# Single replacements in a minibinder against an IrrE N-terminal-like domain-containing protein

The target was an IrrE N-terminal-like domain-containing protein.

Target sequence: MKIPNKVKVGAIDYDVEMKPFIEANGSRNYQGACEYTKTEISILEDISEERKQDTFIHELTHAIFYEAGFEDQDEDVINRIGKVLHQVIEDNDFK

Starting binder: GEEEGEGEGESLSLEDFPEELILVLKKNEDYEEEDLEKVLEELTELGARYVFAEVDEFVAILALFDSEEAFEEFLEFLKENIEVYFAYRVNN

Co-folded model of the target and the binder:
């Protein structure tokens, strides 16, 4: 799939940006971030395209849950859902 | 934790809903824009809460049902009316 530069989630437009580094919670070990107050999904630019797609789906899942009203999200649930979504997209040739 | 809604800062939990669904509509040759409209109309008719995100390749919808009956009715709707979807039941 092609990673967009913008995605509407509920009523909110999120910007999708590639960044040289991502810092969250005082750490730089993240490949992505979803910043709700900035309406921004960030993806680490120095990773493979497949990893960028995986990261995008993961952060998009965060945004969907947040905009549905889930401000405290279980990362294990998000990761599980994101992996299923990514697999569905790849296995079903969404082009 | 603080996200459990102890009268401060209201946040939802998956435990607040008997059933939750992640629905993906495929934007392939068989997809019609009316398919999304039909899905959202049915969710509204069933009293479900939802949020969706749309990209070029798909629409992802989080749907939250306040009864197992509404959830089952929605699944039957999908089987009979929508051909270009994938549905994943979120476990509590």
């Amino acid at each position: 799939m092609k990673i967009p530069n913008k995605v509407k989630v509920g009523a909110i437009d999120y910007d999708v940006e590639m960044k040289p580094f991502i810092e969250a919670n005082g750490s730089r070990n993240y490949q992505g971030a979803c910043e709700y107050t900035k309406t921004e999904i960030s993806i680490l630019e120095d990773i493979s395209e497949e990893r960028k797609q995986d990261t995008f789906i993961h952060e998009l899942t965060h945004a969907i849950f947040y905009e549905a009203g889930f401000e405290d999200q279980d990362e294990d649930v998000i990761n599980r859902i994101g992996k299923v979504l990514h697999q569905v997209i790849e296995d079903n040739d969404f082009k | 934790g603080e996200e459990e809604g102890e009268g401060e800062g209201e946040s939802l939990s998956l435990e607040d809903f008997p059933e939750e669904l992640i629905l993906v509509l495929k934007k392939n040759e068989d997809y019609e824009e009316e398919d999304l409209e039909k899905v959202l109309e049915e969710l509204t008719e069933l009293g479900a809460r939802y949020v969706f995100a749309e990209v070029d390749e798909f629409v992802a919808i989080l749907a939250l049902f306040d009864s197992e009956e509404a959830f089952e009715e929605f699944l039957e709707f999908l089987k009979e009316n929508i051909e270009v979807y994938f549905a994943y039941r979120v476990n509590n």

All structures and changes in binding described here were predicted, not measured.

## Round 1: F17D

Once F17D was introduced, the predicted interaction with the target weakened sharply. The binder's loop residue Phe17 had rested against target Phe70, and the aspartate variant could not be placed reliably. Swapping an aromatic ring for a charge probably spoiled a hydrophobic contact.

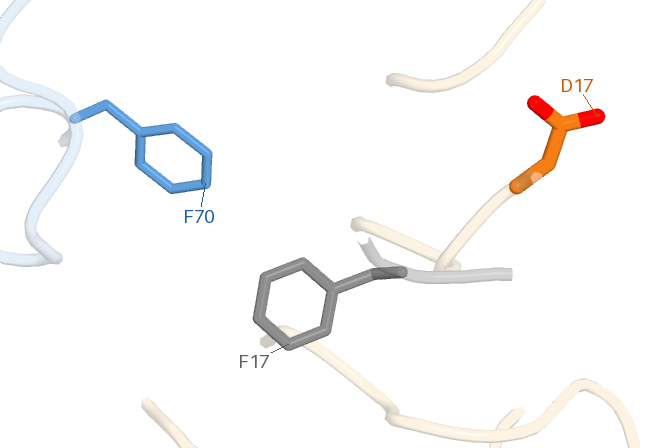
F17D laid onto the earlier design's pose near target Phe70, with the old side chain gray, the new one orange and target residues blue. Only one of the repeated predictions is pictured each time, with dashes for its possible hydrogen bonds; only those that persist from model to model count as bonds in the text.

## Round 2: L62V

The L62V variant lost much of its predicted affinity. From the binder's third strand, Leu62 had reached target Ile64, Phe65 and Phe70. Valine gave no dependable pose, perhaps because it was too short to fill that space.

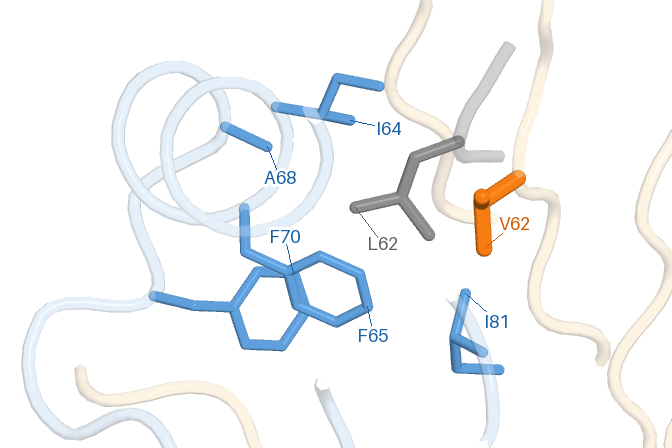
L62V with target Ile64, Phe65, Ala68, Phe70 and Ile81.

## Round 3: L14M

I'd call L14M a winner for predicted binding, and it became the running best. Like leucine, methionine in this binder loop lay against target Phe65 and Phe70; its flexible chain may have fitted the rings better. Binder Ser11 gained a hydrogen bond to the backbone of target Asp72, while binder Glu57 lost touch with the target's N-terminus.

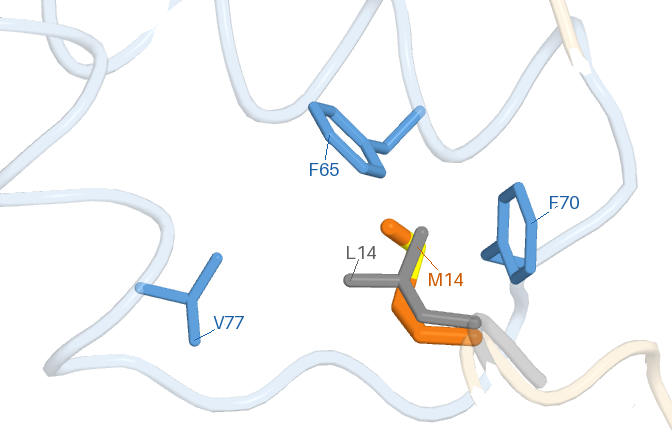
L14M with target Phe65, Phe70 and Val77.

## Round 4: S13N

With S13N, the modelled interaction became far weaker. Both serine and asparagine in this binder loop only grazed target Phe70. Binder Ser11 lost its new bond to target Asp72, hinting at a disturbed loop, though that hardly explained so large a drop.

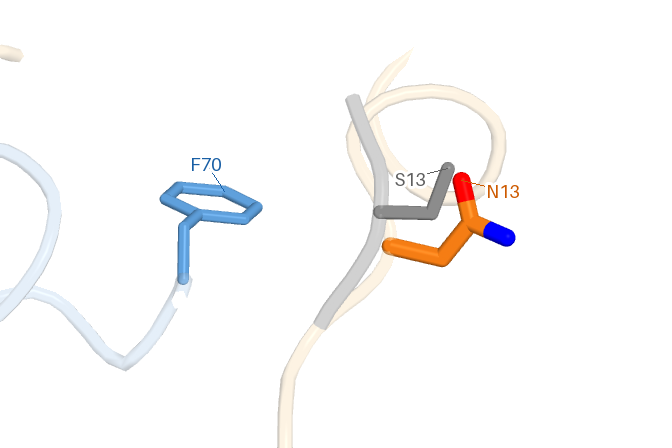
S13N with target Phe70.

## Round 5: F86A

The F86A variant suffered a large loss of predicted affinity. Phe86, on the binder's fourth strand, had covered target Val84 and Val88. Alanine left no trustworthy pose, suggesting that a methyl group could not cover this nonpolar helix surface.

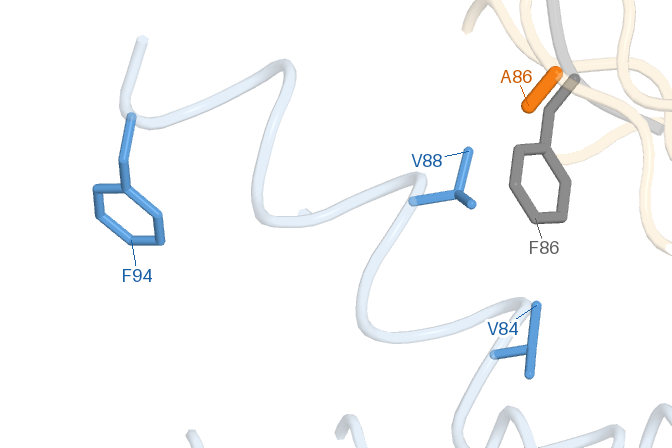
F86A with target Val84, Val88 and Phe94.

## Round 6: K26N

I'd call K26N neutral for predicted binding, and the running best kept lysine. On the binder's first strand, asparagine preserved Lys26's hydrogen bond to target Asn92 and also touched target Val88. Hydrogen bonding therefore seemed more important here than charge.

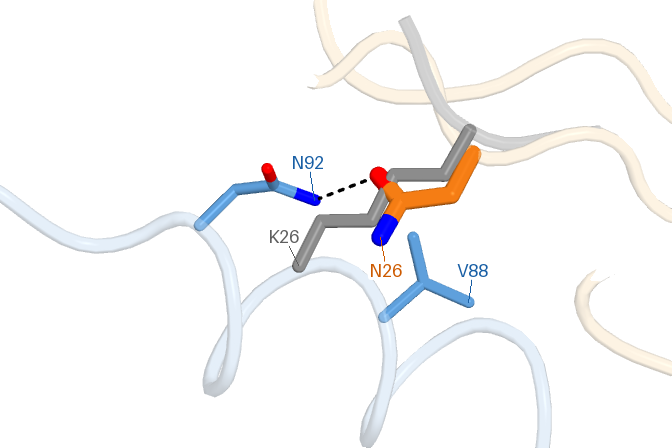
K26N with target Val88 and Asn92, the old binder laid onto the new pose.

## Round 7: E3Q

After E3Q, the computed interaction persisted essentially unaltered, and the replacement was not kept. Neither side chain near the binder's N-terminus made lasting contact with the target, which probably explained why removing the charge mattered little.

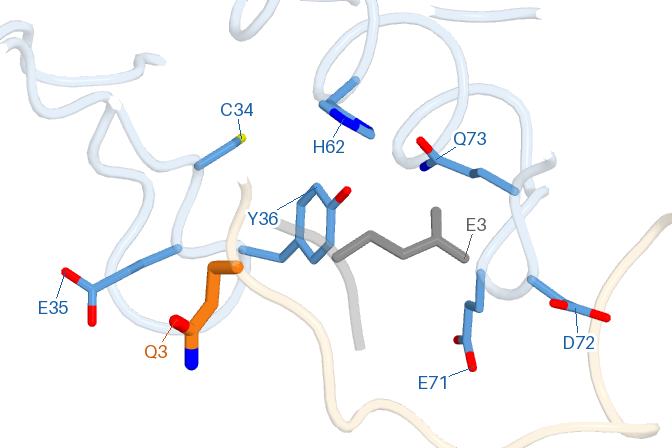
E3Q with target Cys34, Glu35, Tyr36, His62, Glu71, Asp72 and Gln73.

## Round 8: F52V

The F52V variant gained predicted affinity and became the running best. This position on the binder's second strand kept its backbone hydrogen bond with target Gly10. Valine favors strands, so it may have supported that pairing indirectly. Binder Glu57 also regained its contacts with target Met1 and Lys2.

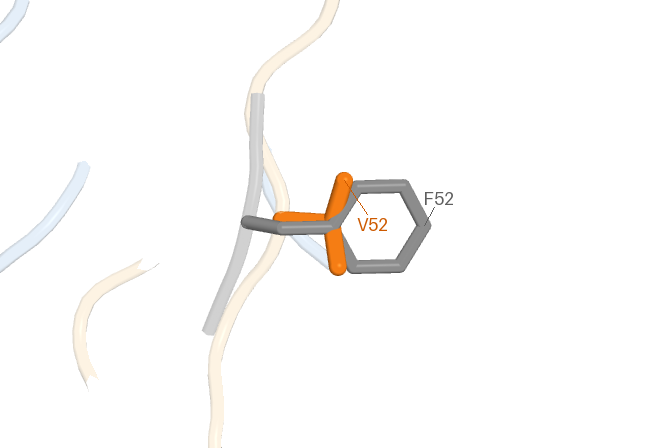
F52V, with no target residue close enough to be drawn.

## Round 9: L62H

I'd call L62H a heavy loser for predicted binding. Binder Leu62 had nestled against target Ile64 and Phe65, whereas histidine yielded no reliable pose. A rigid, polar ring probably suited this oily patch poorly.

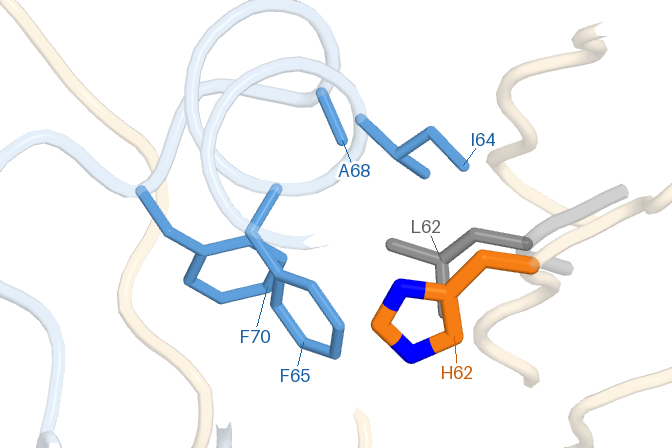
L62H laid onto the earlier design's pose, with target Ile64, Phe65, Ala68 and Phe70.

## Round 10: N91L

Once N91L was introduced, the predicted interaction weakened. Asn91, in the binder's C-terminal loop, had no stable target partner, while leucine's backbone hydrogen-bonded to target Arg80. Binder Glu57 and Phe58 slipped off target Met1 and Ile57, respectively, which may have outweighed the new bond.

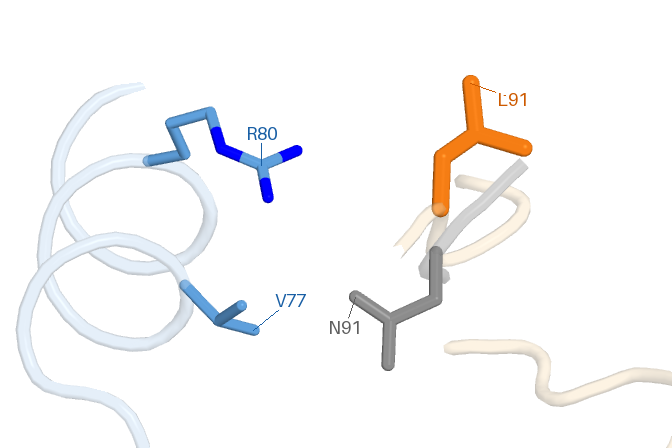
N91L with target Val77 and Arg80.

## Round 11: F58I

The F58I variant kept about the same predicted affinity and was not carried forward. On the binder's third strand, Phe58 had touched target Met1, Ile57, Leu60 and Ile89; isoleucine retained only Ile89. New packing of binder Val24 on target Val88 and binder Ala53 on target Val9 may have compensated.

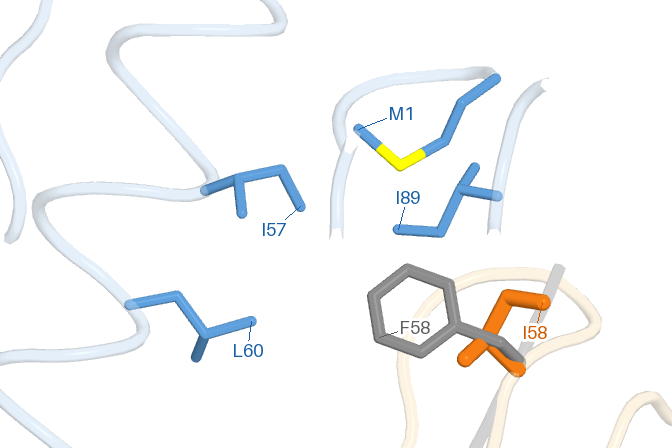
F58I with target Met1, Ile57, Leu60 and Ile89.

## Round 12: A53Y

I'd call A53Y a major setback for predicted binding. Ala53, on the binder's second strand, had sat against target Ile64. The tyrosine variant had no credible pose, most likely because there was no room for its ring.

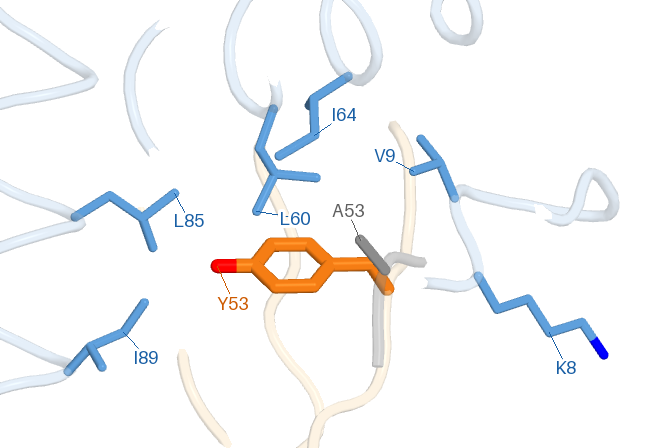
A53Y with target Lys8, Val9, Leu60, Ile64, Leu85 and Ile89.

## Round 13: L12F

With L12F, the modelled interaction weakened greatly. Phenylalanine kept this binder loop's backbone bond to target Gly69 and its packing on target Gly69 and Phe70. However, neighboring binder Ser11 lost its hydrogen bonds to the backbone of target Gly69 and Glu71, suggesting that the larger ring displaced it.

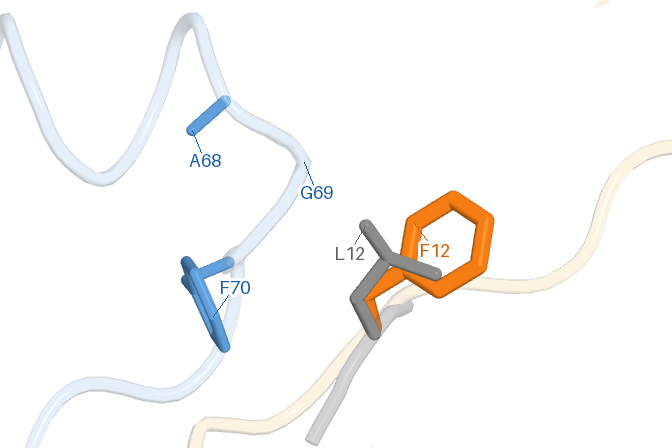
L12F with target Ala68, Gly69 and Phe70.

## Round 14: K26V

The K26V variant lost predicted affinity. In the running best, binder Lys26 had hydrogen-bonded to the backbone of target Val88, Ile89 and Asp91 and leaned on target Phe94. Valine made no persistent contact, and the binder shifted. Unlike asparagine, its side chain could not donate a hydrogen bond, a plausible reason for the difference.

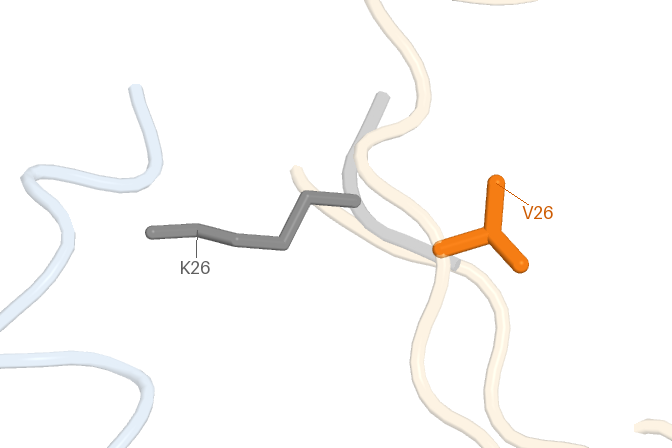
K26V, with the old binder laid onto the new pose and no target residue close enough to be drawn.

## Round 15: E10Y

I'd call E10Y a loser for predicted binding, by a wide margin. Binder Glu10, in a loop, had no regular target contact, and tyrosine merely brushed target Gly69. Distant packing on target Met1, Val7 and Phe94 disappeared, but the local contacts did not explain why.

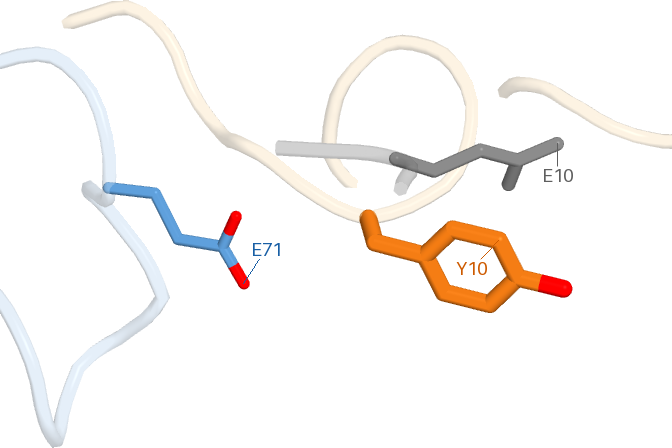
E10Y with target Glu71.

## Round 16: F58L

Once F58L was introduced, the computed interaction fell steeply. Like isoleucine at this binder position, leucine kept target Ile89 but lost target Met1, Ile57 and Leu60. Binder Ile22 also left target Leu85. Since isoleucine had been tolerated, losing the ring could not be the whole explanation; side-chain branching may have mattered.

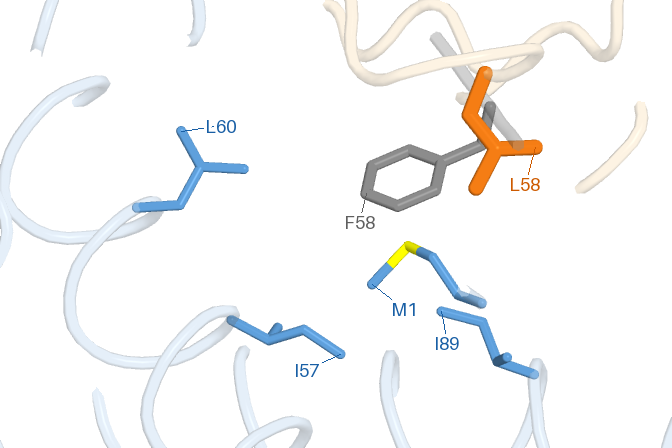
F58L with target Met1, Ile57, Leu60 and Ile89.

## Round 17: L62M

The L62M variant lost a great deal of predicted affinity. Methionine kept binder Leu62's contacts with target Ile64 and Phe65 and added target Phe70. Yet binder Met14, Ile22 and Val51 lost their packing on target Phe65, Leu85 and Ile64, respectively. Together with valine and histidine, this suggested that the site needed leucine's particular shape.

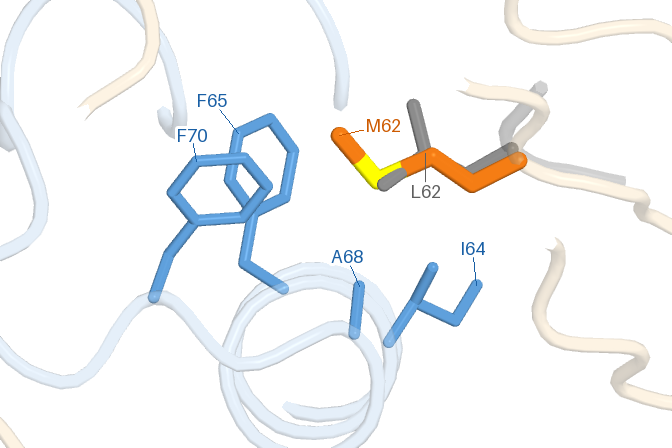
L62M with target Ile64, Phe65, Ala68 and Phe70.

## Round 18: V84S

I'd call V84S a winner for predicted binding, and it became the running best. Binder Val84, in a loop, had packed against target Phe94. Serine instead hydrogen-bonded to the backbone of target Lys95, and binder Lys26 regained its bond to target Asn92. A small polar residue apparently suited the exposed backbone of the target's tail.

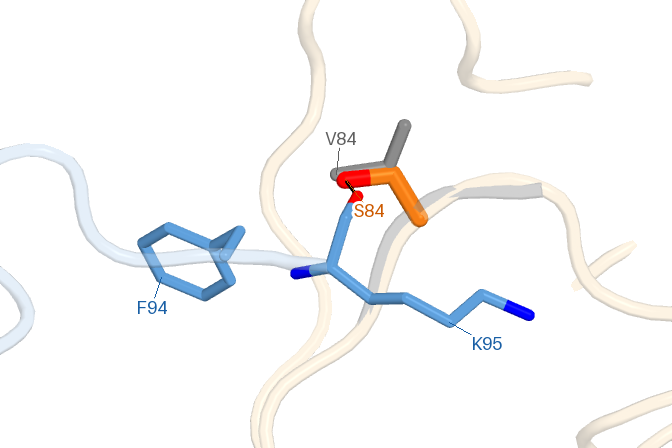
V84S with target Phe94 and Lys95.

## Round 19: L21M

After L21M, the predicted interaction weakened, and the running best stood. Neither residue at this position on the binder's first strand engaged the target consistently. Binder Ser11 and Lys26 lost their hydrogen bonds to target Glu71 and Asn92, respectively, so the effect was probably indirect, perhaps through the binder's own packing.

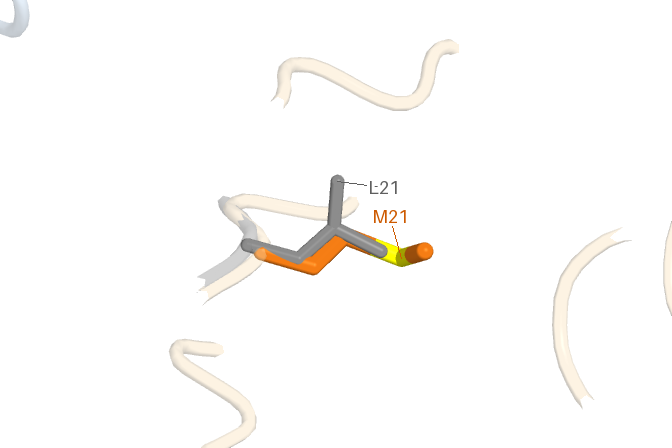
L21M, with no target residue close enough to be drawn.

## The final design

The best design carried L14M+F52V+V84S. Its predicted binding was far better than that of the starting binder, and its interface was modelled with confidence.

Final binder: GEEEGEGEGESLSMEDFPEELILVLKKNEDYEEEDLEKVLEELTELGARYVVAEVDEFVAILALFDSEEAFEEFLEFLKENIESYFAYRVNN

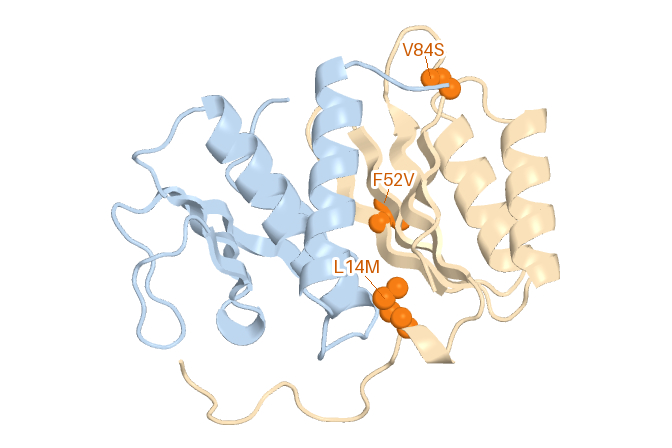
The final complex, with the target pale blue, the binder pale orange and side chains that differ from the start as orange spheres.

## What this target wants from a binder

The predictions favored closely fitting hydrophobic side chains around target Ile64, Phe65 and Phe70: binder Leu12, Met14, Phe17 and Leu62, with a small Ala53. Binder Phe86 supplied a large nonpolar cover for target Val84 and Val88, while binder position 58 accepted phenylalanine or isoleucine, but not leucine, against target Ile89.

Around this patch, the models favored hydrogen bonds: binder Ser11 and Leu12 to the backbone of the target's Gly69–Glu71 loop, the backbone of binder Val52 to target Gly10, lysine or asparagine at binder position 26 to target Asn92, and binder Ser84 to the backbone of target Lys95.

They disfavored putting charged or polar groups into the hydrophobic patch, shrinking binder Leu62 or Phe86, and enlarging binder positions 12 or 53. Even binder Glu10, Ser13, Leu21 and Asn91, which had little direct contact, were better left unchanged than given the replacements tried. An added contact was often a poor bargain when established ones were lost elsewhere.